# An antibody Fv against a VanZ-like domain-containing protein

A tryptophan, the second of an adjacent pair in a helix, stood out at this site on a VanZ-like domain-containing protein from Phycisphaerae. All structures and outcomes here were computed rather than measured, so every verdict on binding is a prediction.

Target: MNSAHGPLRPLARIAFVLYTTALLTATHWPGFSVSGPIDRTDLVIHCGAFCIWACLFYLARFVGGTCPTRRLIWTGVVGICFAAFDESTQPLFQRVFDWWDLLADCVGVLFGLGLIASARRVWPMFRGDLGS

Starting Fv: VH: DVQLQESGPSLVKPSQTLSLTCSVTGDSIFYNSWSWIRKFPGNRLEYMGYVYFGDFADYNPSLKSRISITRDTSKNQYYLDLNSVTTEDTATYYCANIKFYYWGQGTLVTVSA VL: DIVLTQSPATLSVTPGNSVSLSCRASQSVVTVVHWYQQKSHESPRLLIKATSILESGIPSRFSGSGSGTDFTLSINSVETEDFGMYFCQQNLLFTLTFGGGTKLEIK

In silico complex, binder last:
Amino acid sequence: MNSAHGPLRPLARIAFVLYTTALLTATHWPGFSVSGPIDRTDLVIHCGAFCIWACLFYLARFVGGTCPTRRLIWTGVVGICFAAFDESTQPLFQRVFDWWDLLADCVGVLFGLGLIASARRVWPMFRGDLGS
Amino acid sequence: DVQLQESGPSLVKPSQTLSLTCSVTGDSIFYNSWSWIRKFPGNRLEYMGYVYFGDFADYNPSLKSRISITRDTSKNQYYLDLNSVTTEDTATYYCANIKFYYWGQGTLVTVSA
Amino acid sequence: DIVLTQSPATLSVTPGNSVSLSCRASQSVVTVVHWYQQKSHESPRLLIKATSILESGIPSRFSGSGSGTDFTLSINSVETEDFGMYFCQQNLLFTLTFGGGTKLEIK
Repeated sequence: MNSAHGPLRPLARIAFVLYTTALLTATHWPGFSVSGPIDRTDLVIHCGAFCIWACLFYLARFVGGTCPTRRLIWTGVVGICFAAFDESTQPLFQRVFDWWDLLADCVGVLFGLGLIASARRVWPMFRGDLGS
Repeated sequence: DVQLQESGPSLVKPSQTLSLTCSVTGDSIFYNSWSWIRKFPGNRLEYMGYVYFGDFADYNPSLKSRISITRDTSKNQYYLDLNSVTTEDTATYYCANIKFYYWGQGTLVTVSA
Repeated sequence: DIVLTQSPATLSVTPGNSVSLSCRASQSVVTVVHWYQQKSHESPRLLIKATSILESGIPSRFSGSGSGTDFTLSINSVETEDFGMYFCQQNLLFTLTFGGGTKLEIK
């Protein structure tokens, strides 16, 4: 029995697919841009978007099986590869490749890994369980 | 308010190197990618290349053998060097960010003996 | 090699009339272009991005459209401040090219 896959995995996988589709659509739509109070608000958006992506990928449990450390490693590896894929394919849709965007994506993935690691440390304490 | 200003010689002799400076005010050049464009006397615009994060640059293939674009983030400036110029390099040279929202006023450079 | 062909090269118009400027891409993989205006002794300025999106601060008399490889910049009721050069531009992959330009001048 594969208990590592929990009853919430189908929901996490659906959320991940929908989010990834929306993210790719936004990053590849010609002329689409987001503005805000600072000059490079887009970098903050990139960082946050890829942080959320990393968290959803981890929860979706596509790789790494039951081992949380292996899942974190795969989330980081896949996340960096996805960021490179996302940014390097934008010129096909008449958008400019920006190395600063790729850097922000990667920082976002790393920040997501940090949030996951922190959540793992506190989750058992909130439930009062010795295990999960 | 971001402003760009080109500076350099207005006359260069054939076979010499054309060197231009773009001074940026109102923001740091560190957070953007910066390009050079030129307009020939017949009003044709040509993208020349750009410099970006890590001091790397990409160039228009037609110019790749003789162009260099560099930057100095401490002076908030970036530079164009075009080697072995001919009279066909006579143009108005513009600096601009990679997305072309900010442009300099342009500087006419004449290549003539 | 992607070539943007603008026509006409020169367009003479009386203020108050409407005009259309053409830009044709040599390849169908070009699906959008950007439009720039350059007045005498000024730098180019972005008018329309992605074929039809009007840039902030640009008068609504400017509009853009595209069909296939043909792209059009339209100016409804030309004003005296509109005279100058107009360029289309594309940035597919690593090919960043400008059209040859259309000069809009007073008739």

Numbering is sequential along each chain, and binder residues are marked VH or VL. At the start, VH Phe30, Tyr31 and Phe53 lay against that tryptophan, target Trp100, while VH Tyr52 and Phe53 met target Trp99. VH Ile98 rested on target Val96, and the VL loops engaged target Pro30, Pro91, Leu92 and Gln94.

## Candidate 1

VH Ile98Trp + VL Thr31Gln was predicted to bind more weakly than the starting design. The CDR-H3 isoleucine had touched target Val96, and the CDR-L1 threonine had hydrogen-bonded to target Gln94. The larger replacements may have crowded these spots, but no reliable pose emerged to confirm it.

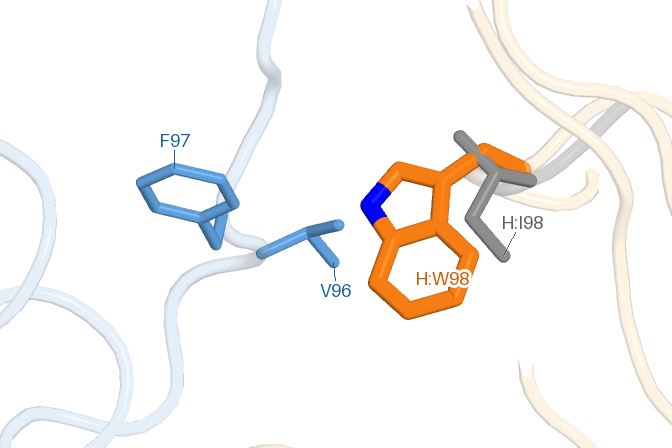
VH Ile98Trp is overlaid on the earlier pose near target Val96 and Phe97, with the old side chain gray, the new one orange and target residues blue. The close-ups each come from a single predicted structure, whose polar contacts are dashed; a bond that most other predictions lack is treated as absent in the text.

## Candidate 2

For VH Tyr102Ile + VL Thr31Ser + VL Leu92Asn, the computed verdict was impaired binding. The Fv could not be placed with confidence. VH Tyr102 had only grazed target Asp39, so disturbing VL Thr31's bonds to target Gln94, or VL Leu92's packing against target Leu92 and Gln94, seemed a likelier cause.

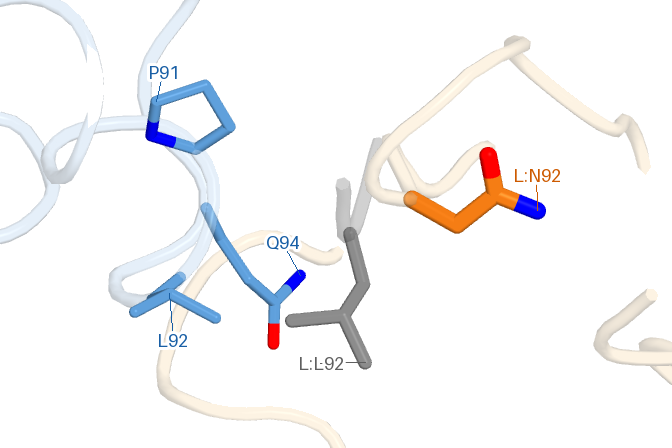
VL Leu92Asn is overlaid on the earlier pose near target Pro91, Leu92 and Gln94.

## Candidate 3

With VH Ile98Phe + VL Ala50Ile, affinity was expected to decrease. VL Ala50 had skimmed target Pro30 and Gly31, and the new pose was uncertain. A second setback with an aromatic at VH 98 suggested limited room beside target Val96, although neither ring was tested alone.

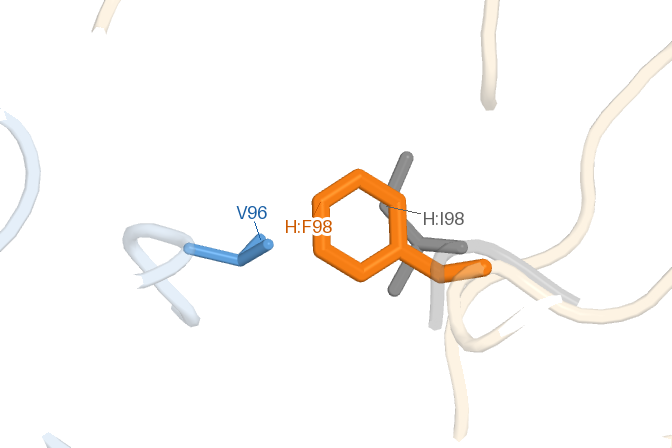
VH Ile98Phe is overlaid on the earlier pose beside target Val96.

## Candidate 4

With VH Ser33Asp + VL Gln90Tyr + VL Asn91Glu in place, modelled binding was about the same. The pose, however, changed. VH Ser33 had brushed target Asp98, whereas the aspartate touched target Cys67, hydrogen-bonded to Thr69 and formed a salt bridge with Arg120. Both VL positions lost their light contact around target Gln94. The starting design remained the current lead.

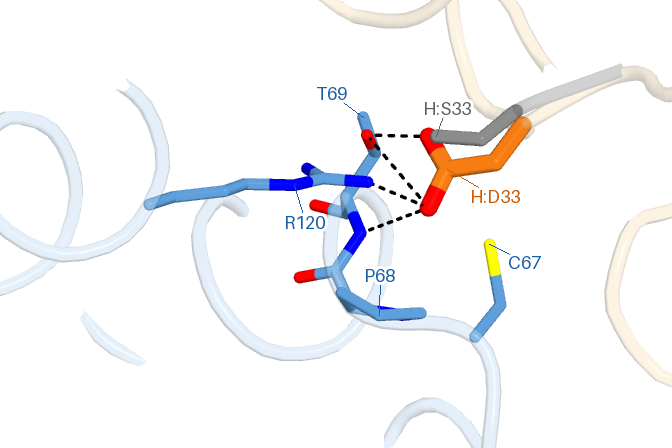
VH Ser33Asp appears with target Cys67, Pro68, Thr69 and Arg120, the old binder overlaid on the new pose.

## Candidate 5

VH Asn32Asp + VH Tyr52Thr + VL Val32Ile made a weaker predicted binder than the current lead. The swaps removed a ring from target Trp99, added charge near target Asp39 and Arg40, and enlarged a valine that had fitted against target Pro30 and Gln94. Without a dependable pose, the cause stayed open.

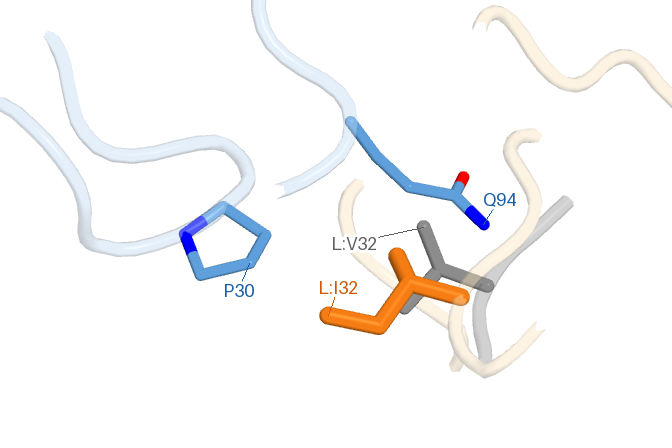
VL Val32Ile appears with target Pro30 and Gln94.

## Candidate 6

For VH Tyr31Phe + VL Leu92Tyr, the computed verdict was improved binding. VH Phe31 kept the backbone hydrogen bond to target Arg40 and the packing against Trp100. VL Tyr92 covered target Leu92 and Gln94, as the leucine had. The unchanged contacts did not explain the gain. Both swaps were carried forward.

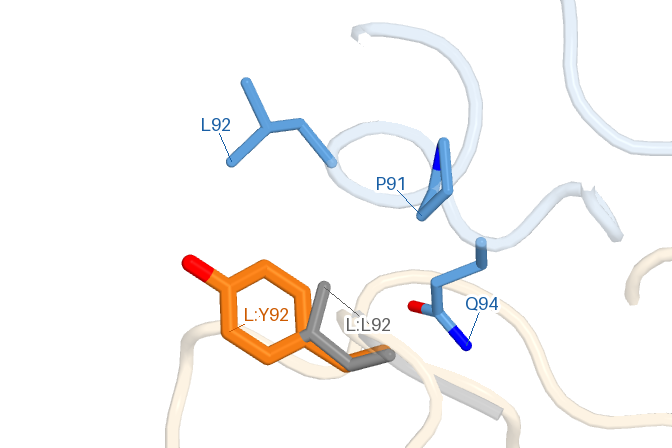
VL Leu92Tyr appears with target Pro91, Leu92 and Gln94.

## Candidate 7

With VH Phe31Tyr + VL Val29Ser, affinity was expected to fall. Both positions kept their contacts, but VL Thr31 lost its backbone hydrogen bond to target Gln94. The restored hydroxyl may have suited target Trp100's surroundings less well, or the serine may have loosened CDR-L1.

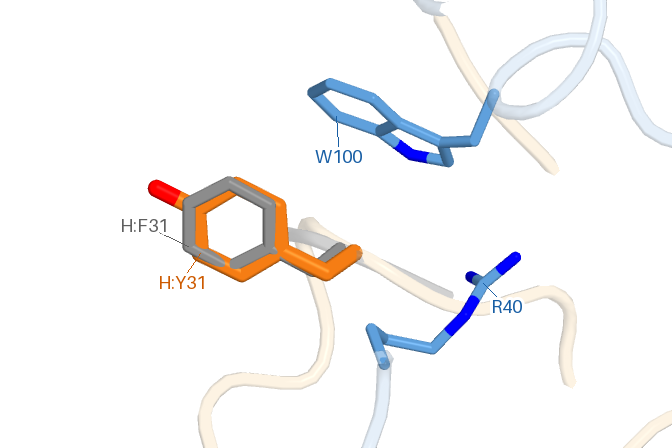
VH Phe31Tyr appears with target Arg40 and Trp100.

## Candidate 8

With VH Tyr50Leu + VH Tyr52Ala in place, the Fv was modelled to bind worse. VH Tyr52 had leaned on target Trp99, and VH Tyr50 had grazed target Phe97 and Trp99. No convincing pose was found. Removing both CDR-H2 rings possibly left this aromatic patch too little cover.

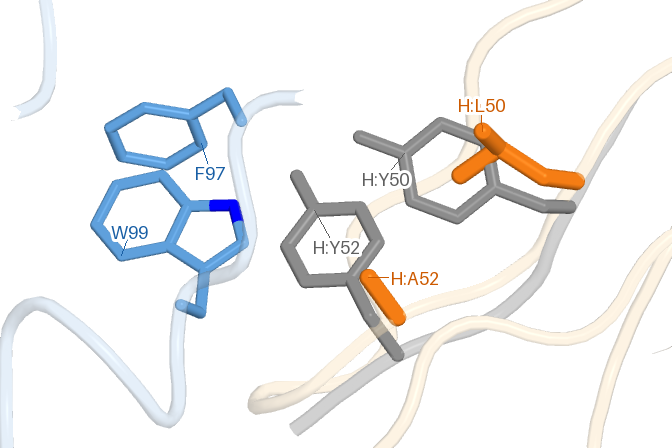
VH Tyr50Leu + VH Tyr52Ala is overlaid on the earlier pose near target Phe97 and Trp99.

## Candidate 9

VH Tyr52Pro + VH Asp58Tyr made a stronger predicted binder and became the current lead. The proline only brushed target Phe97 and Trp99, so a ring at VH 52 was dispensable. VH 58 made no steady contact before or after.

The gain may have been indirect, through a shift of the loops. VH Lys99 now lay against target Asp98 and formed a salt bridge with it, while VH Tyr50 replaced VH Ile98 against target Val96.

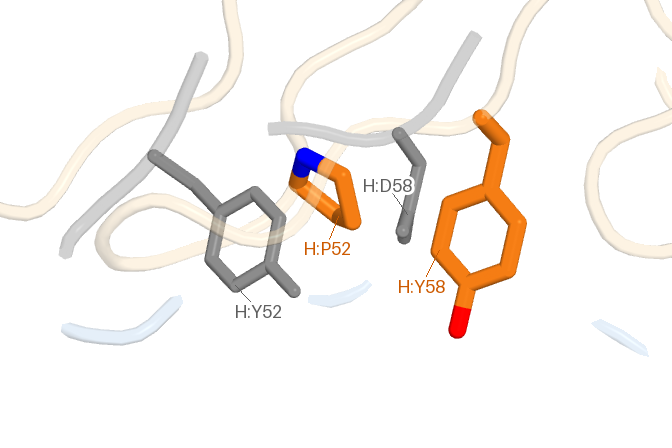
VH Tyr52Pro + VH Asp58Tyr appears with the old binder overlaid on the new pose and no target residue close enough to draw.

## Candidate 10

For VH Asp27Arg + VH Phe30Ile + VH Phe100Tyr, the computed verdict was improved binding, and all three were kept. VH Asp27, near the like-charged target Asp39 at the start, had no steady contact by this stage, whereas arginine formed a salt bridge with that acid. VH Tyr100 retained the ring's packing against target Arg40 and added hydrogen bonds to Arg40 and Asp42, presumably through its hydroxyl. VH Ile30 merely grazed target Trp100, which the phenylalanine had stopped touching.

Elsewhere, VH Pro52 gained a backbone hydrogen bond to target Trp100, VH Lys99 paired with target Asp42, and VH Ile98 took back target Val96. Better polar matching probably helped, though no swap was isolated.

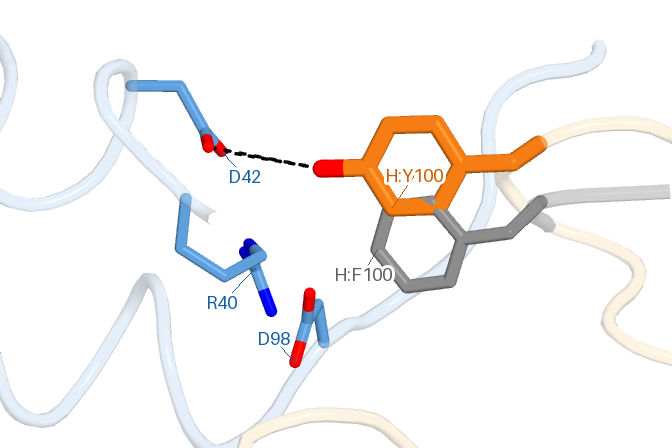
VH Phe100Tyr appears with target Arg40, Asp42 and Asp98.

## Candidate 11

With VH Ile30Val + VL Leu93Tyr, affinity was expected to drop sharply. VL Leu93 had nestled against target Pro91 and Leu92, sharing a backbone-to-backbone hydrogen bond with Pro91. The bulkier tyrosine hardly reached that proline, probably a greater loss than VH 30's faint touch on target Trp100. Packing on target Val96 and VL Thr31's backbone bond to target Gln94 also disappeared.

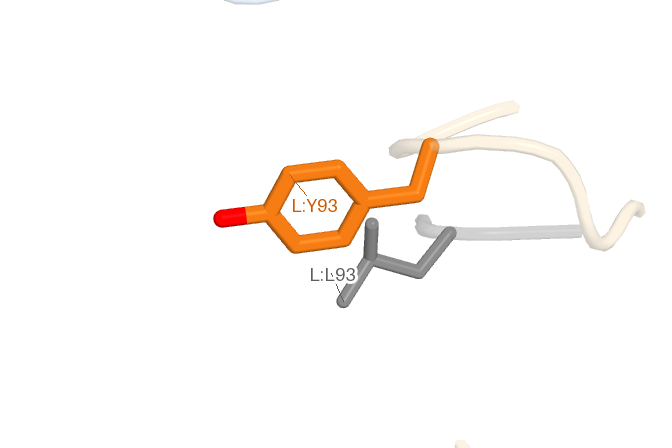
VL Leu93Tyr appears with the old binder overlaid on the new pose and no target residue close enough to draw.

## Candidate 12

With VH Asn32Asp + VL Val30Leu + VL Gln90Tyr in place, modelled binding was worse. The aspartate turned a marginal contact into a salt bridge with target Arg40, while both VL positions stayed peripheral. New packing appeared elsewhere on target Ser88, Phe97 and Trp99, but losses at target Val96, Pro30 and Gln94 may have outweighed these gains.

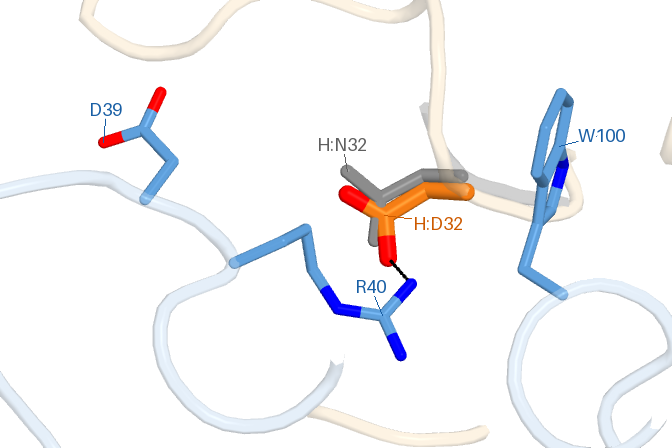
VH Asn32Asp appears with target Asp39, Arg40 and Trp100.

## Candidate 13

VL Val29Thr + VL Val32Met + VL Gln90Ser was predicted to bind about as well as the current lead and was not kept. The longer methionine added target Phe93 to the valine's packing partners but lost its backbone bond to Gln94. The other two positions remained marginal. New hydrogen bonds to the target backbone perhaps offset losses that included the Val96 packing and the Asp42 salt bridge.

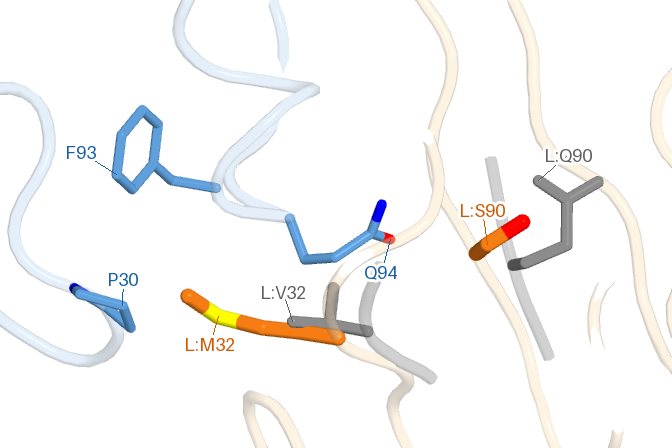
VL Val32Met + VL Gln90Ser appears with target Pro30, Phe93 and Gln94, the old binder overlaid on the new pose.

## Candidate 14

For VH Ile30Thr + VH Tyr58Phe + VL Phe94Ser, the computed verdict was improved binding, making this the current lead. VH Phe58 settled against target Trp99, which the tyrosine had not steadily reached. VH Thr30 still only skimmed target Trp100, and VL Ser94 gave up most of the ring's contact with target Pro91.

VL Asn91 gained a backbone hydrogen bond to target Gln94, while VL Thr31 lost its own and VL Tyr92 stopped packing there. VH Lys99 also lost target Asp42. The added aromatic contact plausibly helped, but the swaps could not be separated.

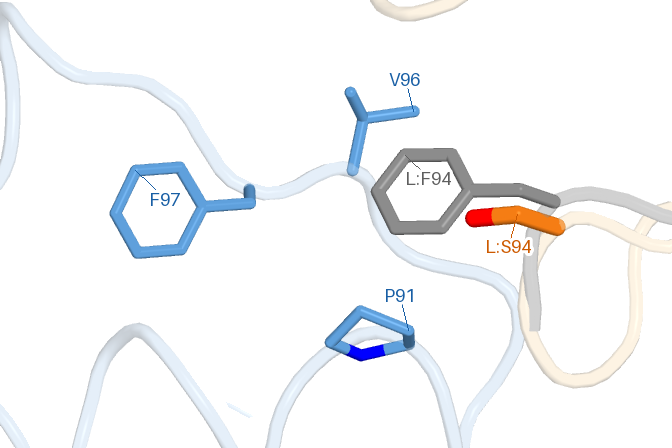
VL Phe94Ser appears with target Pro91, Val96 and Phe97.

## Candidate 15

With VH Lys99Arg + VH Tyr100Phe + VL Val30Tyr, affinity was expected to fall steeply. VH Lys99 had bridged target Asp98 and Asp101, VH Tyr100 had hydrogen-bonded to target Arg40, and VL Val30 had grazed target Gln94. No trustworthy pose remained. The missing hydroxyl and a bulkier cation beside target Arg40 were both plausible causes.

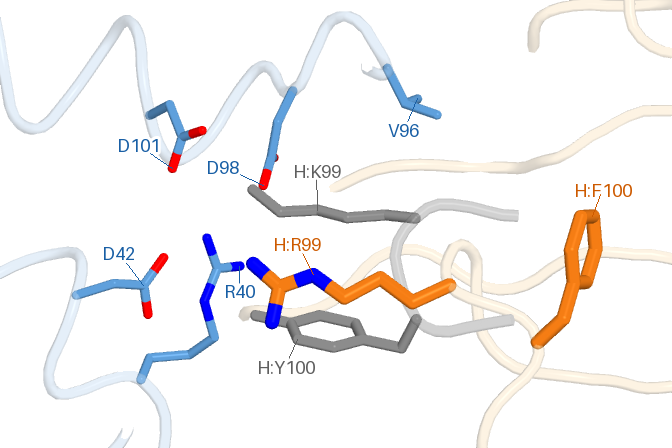
VH Lys99Arg + VH Tyr100Phe is overlaid on the earlier pose near target Arg40, Asp42, Val96, Asp98 and Asp101.

## The final design and the target's preferences

Candidate 14 was the overall best, with a confidently modelled interface and far better predicted binding than the start. It carried VH Asp27Arg + Phe30Thr + Tyr31Phe + Tyr52Pro + Asp58Phe + Phe100Tyr and VL Leu92Tyr + Phe94Ser.

Final Fv: VH: DVQLQESGPSLVKPSQTLSLTCSVTGRSITFNSWSWIRKFPGNRLEYMGYVPFGDFAFYNPSLKSRISITRDTSKNQYYLDLNSVTTEDTATYYCANIKYYYWGQGTLVTVSA VL: DIVLTQSPATLSVTPGNSVSLSCRASQSVVTVVHWYQQKSHESPRLLIKATSILESGIPSRFSGSGSGTDFTLSINSVETEDFGMYFCQQNYLSTLTFGGGTKLEIK

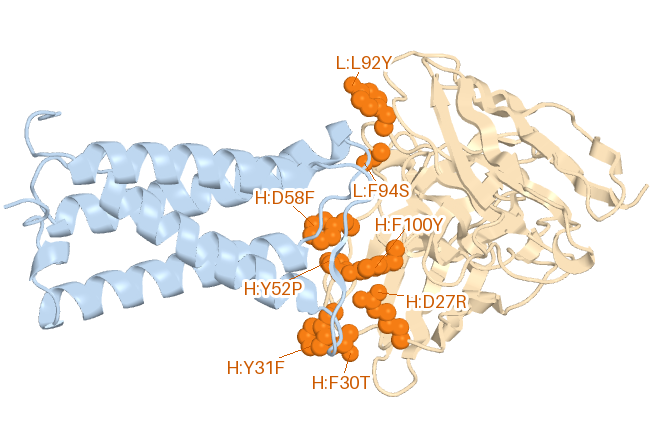
The whole final complex shows the target pale blue and the binder pale orange, with side chains that differ from the start as orange spheres.

The predictions favored aromatic cover for target Trp99 and Trp100, supplied by VH Phe31, Tyr50, Phe53 and Phe58 alongside VH Pro52. They also favored matched partners for the charged patch: VH Arg27 for target Asp39, VH Lys99 for target Asp98 and Asp101, and VH Tyr100 for target Arg40.

Moderate aliphatic side chains suited three spots: VH Ile98 on target Val96, VL Val32 on target Pro30 and Gln94, and VL Leu93 on target Pro91 and Leu92. VL Tyr92 added cover for target Leu92, VL backbone hydrogen bonds held target Pro91 and Gln94, and framework VL Lys49 bonded to target Gly31 and Ser33.

Since swaps always came in groups, the cautions are tentative. The predictions disfavored aromatics at VH 98 or VL 93, stripping the rings from VH 50 and 52 together, and altering the VH Lys99 and Tyr100 pair. They favored new salt bridges in candidates that also kept target Val96 covered.